The target was the calcineurin-like phosphoesterase domain-containing protein from Lunatimonas.

Target sequence: MEILLGKERAILLKEKAVWIPSRRSLLLADPHFGKAGHFRKAGIPIAESAHERDYHTLARLLADYRPAHVFFLGDLFHSAWNIQWEALESFLKHFTEATFHLIRGNHDVLPDSVYSSSILQVHNTCVQMGKLCLQHEPPLDLDTSTFFLCGHIHPGVTLKGRGRQRMTMPCFFLKGSTLILPAFGNLTGLYAMKPTPGDRVFLVTPTQVIPMNLSDKVGLDATSR

Starting minibinder sequence: MWEIEEEFEEMMEKFWRKFKRFFSGGDGGKFSFFGINEEQLKDIAEYFFDQFREKIERRRRRR

The two are predicted to dock like this:
């Protein structure tokens, strides 16, 4: 699904990532690698292959797009180190054509030595990409001249059908000039967004990204005005 | 494996019929739910069915 952020083409991918062709850059938010390892140490029954799908998806994106840059928009790994960090690093090292960037989020709090010994280029502030600003959290104040690409929220949207059926699924969420990416990681929950007039919602399905028409009278009950 | 896959195909068809009834008006005419057509609605239904299938497969592997 292609959108314009100012003059920049942004391709919203069914893999819960954004491709910026002019910059050869792939963007994804909130992968949360290593989260399965934490749950198993805490005695929570989770499959060893819990991250396998996420790694497979990322490998396919890297093979298909061959980006010069990959940006993790925060929450790359679990907040405590575990052996799955070595799996993540080993995975990334296979893709020598890409420069991997981490824009630190609120849970990217491993010791600095872990980051400095890695292949990651770590940014503690937003990254400017032309008129785009890449950061973890949506901006607190509106900047009408800057387009933001963010994560953190884990956006979803609740679909309401006949008879009060309600189901929530991941989405890209565009509010003004701020695009909020869905969480890349499968082990993340969803935050149900409340769209208002002027917002744009893009549903993520296994096969495509679908723009919602929020002015459709049939569906407006889920988004009270 | 083939029996398991056949079981899920039957479950998916049953799930799709229920899902379609609640979200598409049920009589097969042109449907506009947030501008979503029937083919796109089926893709949405598959998203929710895949969540269900994944839970079942995880439980079976742990037994």
């Amino acid at each position: 699904m292609e959108i314009l952020l100012g003059k920049e083409r942004a391709i919203l991918l069914k893999e819960k990532a954004v491709w910026i062709p002019s910059r050869r850059s792939l963007l994804l938010a909130d992968p949360h690698f290593g989260k399965a390892g934490h749950f198993r140490k805490a005695g929570i029954p989770i499959a060893e292959s819990a991250h396998e799908r996420d790694y497979h998806t990322l490998a396919r994106l890297l093979a298909d797009y061959r980006p010069a840059h990959v940006f993790f928009l925060g929450d790359l790994f679990h907040s405590a180190w575990n052996i799955q960090w070595e799996a993540l690093e080993s995975f990334l090292k296979h893709f020598t054509e890409a420069t991997f960037h981490l824009i630190r989020g609120n849970h990217d709090v491993l010791p600095d030595s872990v980051y400095s010994s890695s292949i990651l280029q770590v940014h503690n502030t937003c990254v400017q990409m032309g008129k785009l600003c890449l950061q973890h959290e949506p901006p607190l104040d509106l900047d009408t001249s800057t387009f933001f690409l963010c994560g953190h929220i884990h956006p979803g949207v609740t679909l309401k059908g006949r008879g009060r059926q309600r189901m929530t699924m991941p989405c890209f969420f565009l509010k003004g000039s701020t695009l909020i990416l869905p969480a890349f990681g499968n082990l993340t929950g969803l935050y149900a967004m409340k769209p208002t007039p002027g917002d744009r919602v893009f549903l993520v399905t296994p096969t495509q990204v679908i723009p919602m028409n929020l002015s459709d009278k049939v569906g407006l009950d889920a988004t009270s005005r | 494996m083939w029996e398991i896959e056949e079981e899920f195909e039957e479950m998916m068809e049953k799930f799709w019929r229920k899902f379609k009834r609640f979200f598409s008006g049920g009589d097969g005419g042109k449907f506009s739910f947030f501008g979503i057509n029937e083919e796109q609605l089926k893709d949405i239904a598959e998203y929710f069915f895949d969540q269900f299938r994944e839970k079942i497969e995880r439980r079976r592997r742990r037994r």

All structures and outcomes described here are computed predictions, and none was tested by experiment.

The first mutant, F23R/F48W, altered one phenylalanine in each helix of the starting binder, which had no reliable placement on the target. It underperformed in silico and was discarded. The mutant could not be placed reliably either, so contacts offered no explanation.

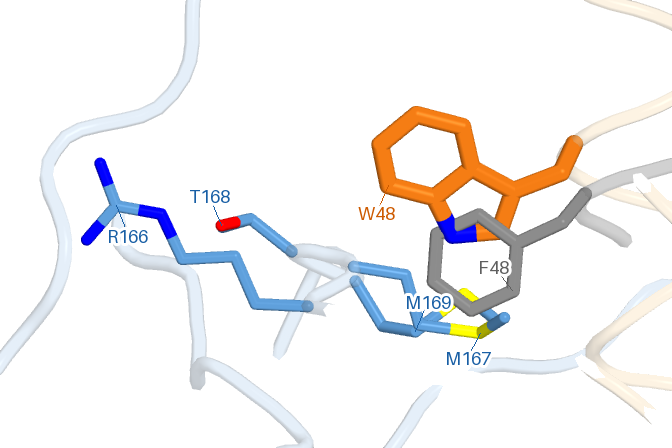
Binder replacement F48W is shown with target R166, M167, T168 and M169 (old side chain gray, new one orange, target residues blue). Only one of the repeated predictions is pictured each time, with dashes for its possible hydrogen bonds; the description keeps to bonds found in a majority of the models.

G25E/D50E, also made from the starting design, changed a loop glycine and a helix 2 aspartate, neither with assignable contacts. Predicted affinity rose, making this the best design so far. The binder now had a defined pose, with E25 grazing target R162 and V218 and E50 lacking a stable partner. Such sparse contacts did not reveal which replacement mattered.

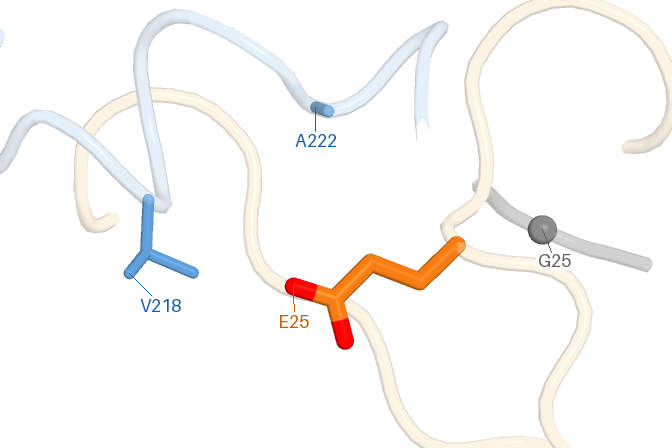
G25E is shown with target V218 and A222.

G28E/F31L replaced two binder loop residues that made no persistent target contact. The pair was predicted to be beneficial and was kept. L31 rested against target L159 and E28 brushed target R162, while neighboring loop contacts rearranged. Leucine may have fitted this nonpolar surface better, although its effect was not isolated.

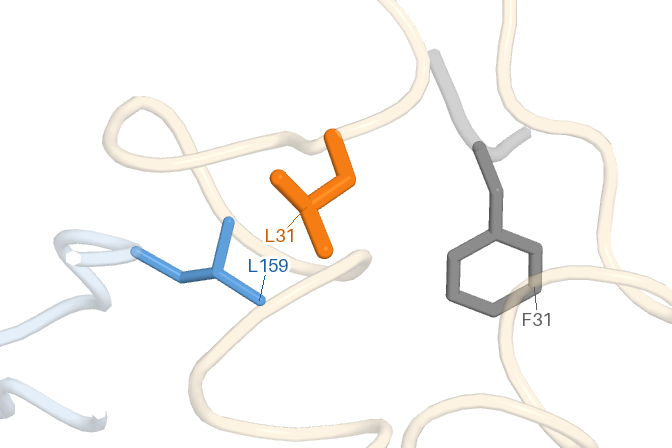
F31L is shown with target L159, the old binder superposed on the new pose.

F22G removed a helix 1 side chain that lay against target R162 and Q165, at a position that also shared a backbone hydrogen bond with that arginine. Predicted affinity fell sharply, and F22 was retained. The mutant had no dependable pose, suggesting that glycine removed needed packing and perhaps loosened the helix end.

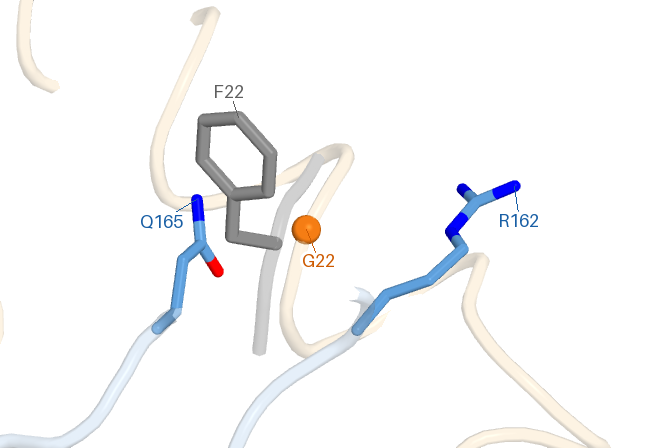
F22G is shown with target R162 and Q165.

In K30D/D43A, the original loop lysine had no stable partner, whereas the helix 2 aspartate contacted target T205 and hydrogen-bonded to target T207 and Q208. The mutant was predicted to stabilize the complex and became the best design so far. In a shifted pose, D30 lay against target P195 and V218 and formed a backbone hydrogen bond with target S215, as did binder G29. A43 met target T205 and Q208. Better loop anchoring may have outweighed the hydrogen bonds lost at position 43.

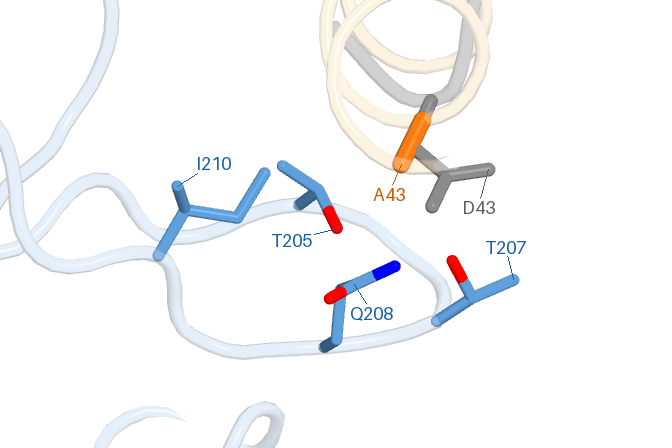
D43A is shown with target T205, T207, Q208 and I210.

R21F/E54R replaced a helix 1 arginine that grazed target R162 and a helix 2 glutamate salt-bridged to target R53. The combination was predicted to be neutral and was not adopted. F21 made a backbone hydrogen bond to target R162, and R54 pressed against target R53 despite their like charges. The effects may have offset each other, or both may have been small.

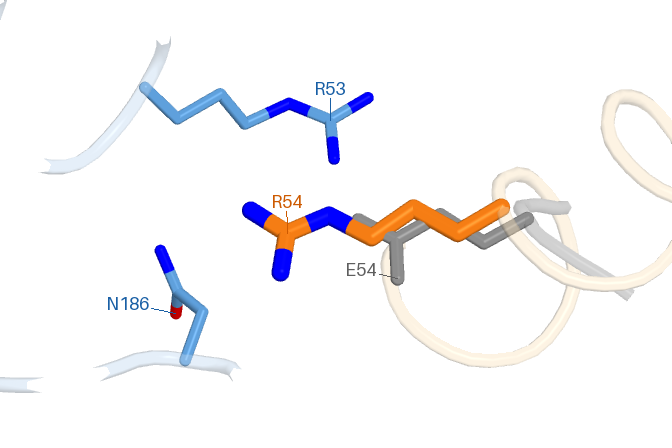
E54R is shown with target R53 and N186.

E25L/G29S changed the binder loop, where E25 formed a salt bridge with target R162 and the G29 backbone hydrogen-bonded to target S215. Predicted binding was much weaker, so both were rejected. The pose shifted, L25 had no lasting contact, S29 only skimmed target K160, and binder D30 lost its hold on target P195 and S215. Either the missing charge or the loss of glycine could have displaced the loop.

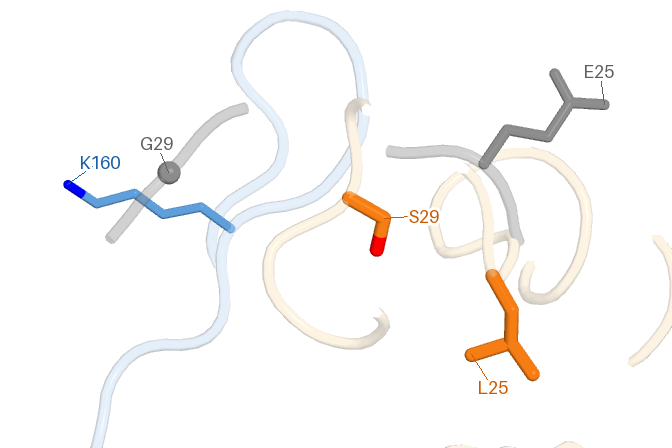
G29S and E25L are shown with target K160, the old binder superposed on the new pose.

G29S/D30E altered two loop residues whose backbones bonded to target S215, with D30 also touching target P195 and V218. This mutant underperformed the best design so far in silico and was dropped. Both hydrogen bonds survived and S29 met target K160, but E30 lacked the contact with target V218, and binder F23 lost target K160. The larger side chains may have disturbed local packing.

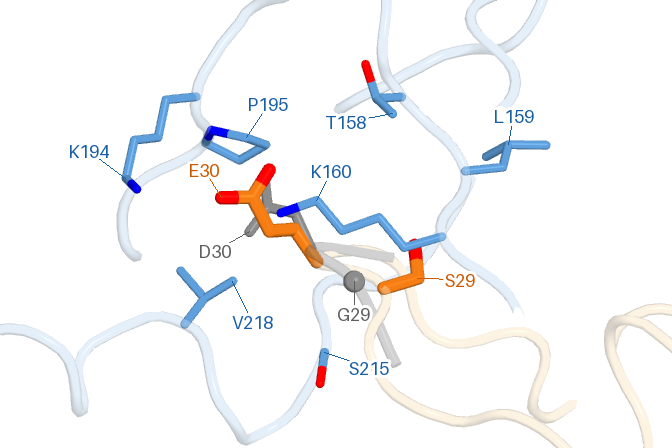
D30E and G29S are shown with target K160, P195, S215, V218 and nearby residues.

Y47I/F48V replaced two helix 2 aromatics: Y47 lay against target M169, P170 and P206, and F48 against target L159, M167, T168 and M169. The pair was predicted to destabilize the complex severely and was rejected. No reliable pose remained. Smaller, β-branched side chains probably covered this hydrophobic patch poorly and may also have weakened the helix.

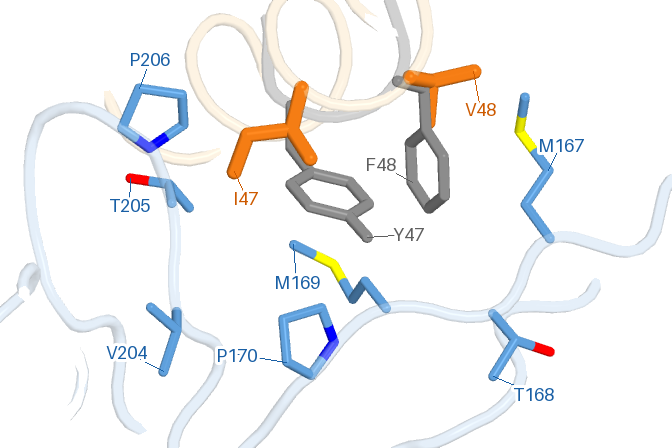
Y47I and F48V, superposed on the earlier pose, are shown with target M167 to P170 and V204 to P206.

G26S added a side chain at a loop position without persistent target contacts. Predicted binding was stronger, and the replacement was carried forward. S26 only lightly touched target K160, G161 and R162, but binder R21 and S24 gained backbone hydrogen bonds to that arginine, while binder E25 lost its salt bridge. Serine may have acted indirectly, by favoring a loop shape that offered backbone groups to the target.

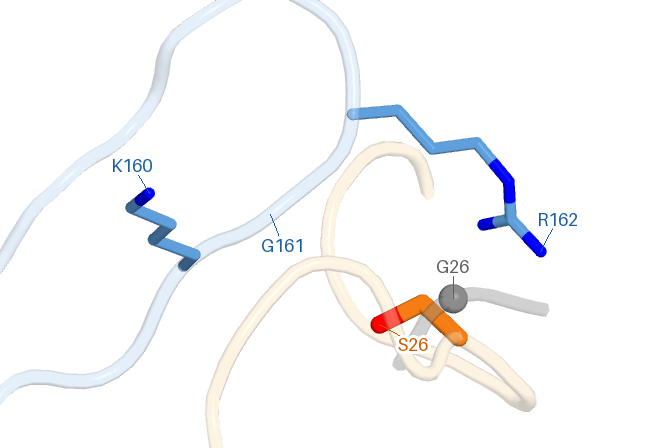
G26S is shown with target K160, G161 and R162.

G29S/R60A replaced the loop glycine, now in light contact with target K160, S215 and K217, and a helix 2 arginine with no stable partner. Predicted affinity fell steeply, and neither was kept. S29 contacted target K160 and S215, and A60 remained unengaged. Binder R21 and F22 lost their backbone bonds to target R162, a likely cost despite the return of the E25 salt bridge.

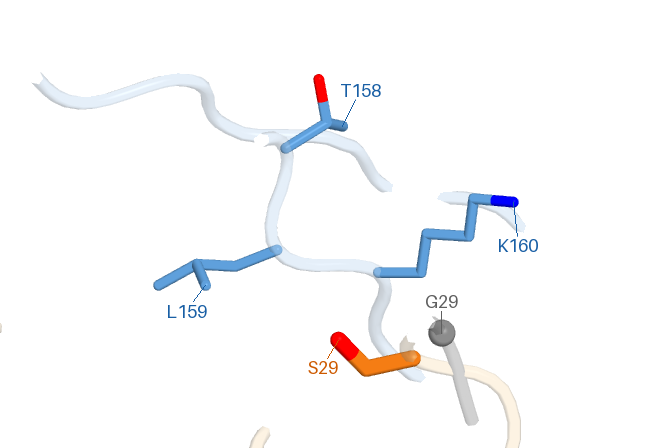
G29S is shown with target T158, L159 and K160.

G29S/E46L paired the same loop replacement with one in helix 2, where E46 grazed target P206 and T207. It was predicted to be strongly deleterious and was discarded. L46 met target P206 and the S29 backbone bonded to target S215, but binder R21 and F22 again lost their bonds to target R162. Every mutant containing G29S had fared poorly, suggesting that the loop needed glycine's conformational freedom, although G29S was never tested alone.

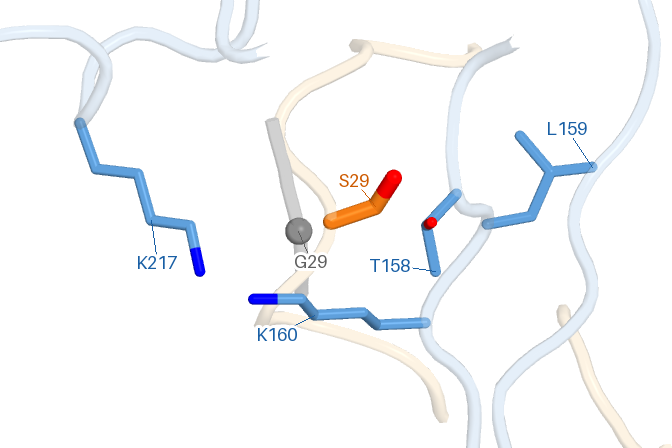
G29S is shown with target T158, L159, K160 and K217.

S32D/N37S changed a loop serine that lay against target N213, sharing a backbone hydrogen bond with it, and a loop asparagine without lasting contacts. Predicted binding was weaker, and the best design so far stood. D32 preserved the serine's interactions and S37 stayed unengaged, leaving no local explanation. Losses elsewhere, including binder F15 packing against target M167, may have contributed.

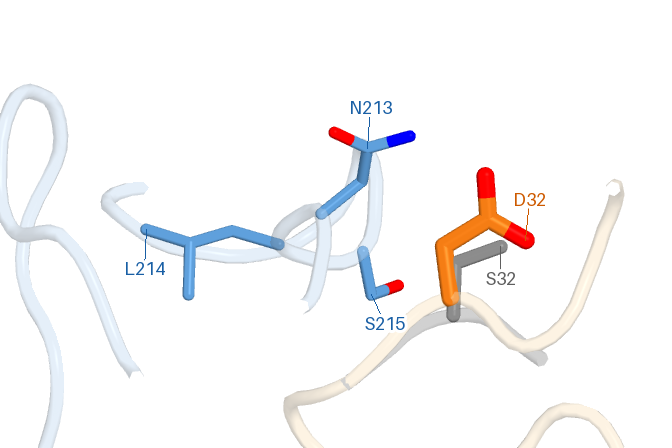
S32D is shown with target N213, L214 and S215.

L31F/S32D combined that serine replacement with reversion of binder L31, which nestled among target V157, V201 and M212. The mutant greatly underperformed in silico and was rejected. Neither new residue held a target contact. Since D32 had stayed attached in the preceding mutant, the bulkier phenylalanine plausibly dislodged this segment.

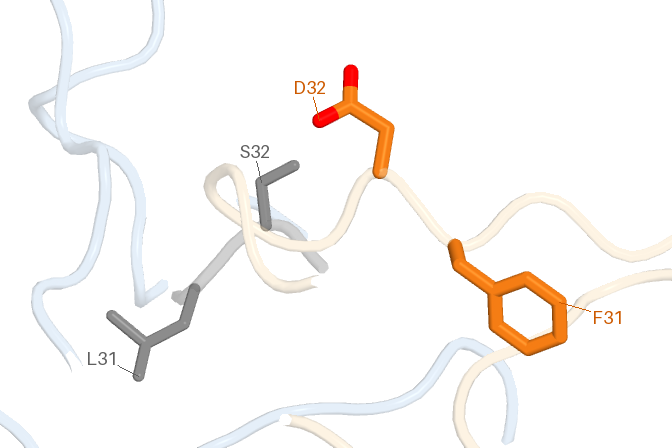
L31F and S32D are shown with the old binder superposed on the new pose and no target residue near enough to draw.

In F22I/A43G, the original phenylalanine touched target R162 and Q165, and the alanine touched target T205 and Q208. Predicted affinity was essentially unchanged, and the pair was not adopted. I22 contacted target G161 and Q165 and kept the backbone bond to target R162, while G43 only skimmed target T205 to T207. Taken with F22G, this suggested that position 22 needed hydrophobic bulk more than an aromatic ring.

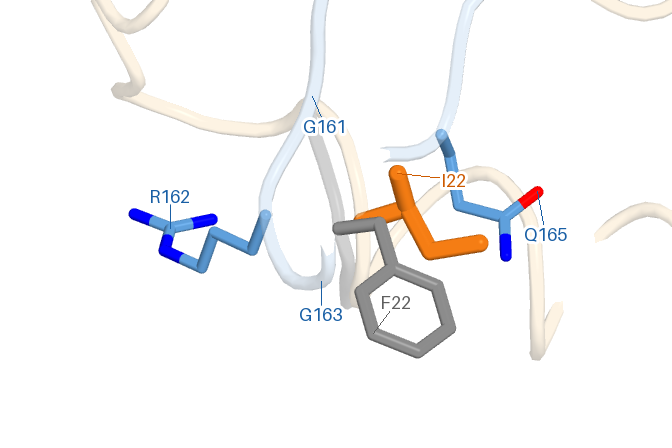
F22I is shown with target G161, R162, G163 and Q165.

K20V/S32D replaced an unengaged helix 1 lysine and the serine paired with target N213. It was predicted to destabilize the complex markedly and was dropped. V20 found no partner and D32 kept the serine's contacts, but binder F15 lost target M167, and binder R21 and F22 lost their bonds to target R162. All three S32D mutants had done poorly, hinting that aspartate perturbed the wider fit, though it was never isolated.

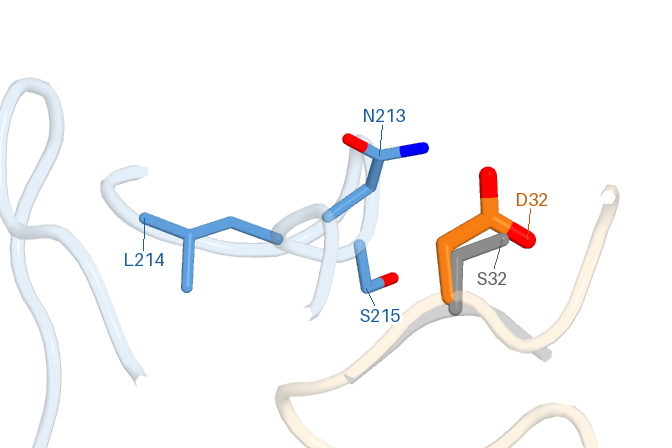
S32D is shown with target N213, L214 and S215.

The best design overall carried G25E/G26S/G28E/K30D/F31L/D43A/D50E. Its predicted binding was far stronger than that of the starting design, and its interface was modelled with confidence.

Final minibinder sequence: MWEIEEEFEEMMEKFWRKFKRFFSESDEGDLSFFGINEEQLKAIAEYFFEQFREKIERRRRRR

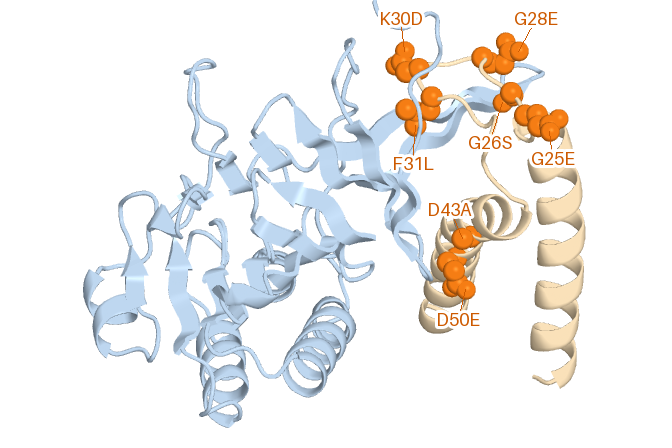
The whole final complex is shown with the target pale blue, the binder pale orange and side chains that differ from the start as orange spheres.

Overall, the predictions favored hydrophobic coverage of the target's strands. Binder F15, F19 and F23 converged on target M167, while binder I44, Y47 and F48 surrounded target M169. Aromatics were preferred over smaller branched residues at the 47/48 pair, whereas position 22 appeared to accept phenylalanine or isoleucine. In the binder loop, leucine was favored at 31, joining F33 and I36 against target M212.

The favored polar contacts came mainly from the backbone: binder R21, F22, S24 and E25 bonded to target R162, binder D30 to target S215, and binder S32 to target N213. The preferred binder had serine at 26 and 32, glycine at 29, aspartate at 30 and a small residue at 43, while salt bridges seemed less decisive. The predictions argued against glycine at 22 and, on the evidence of paired replacements only, against serine at 29, phenylalanine at 31, aspartate at 32 and shrinking both 47 and 48.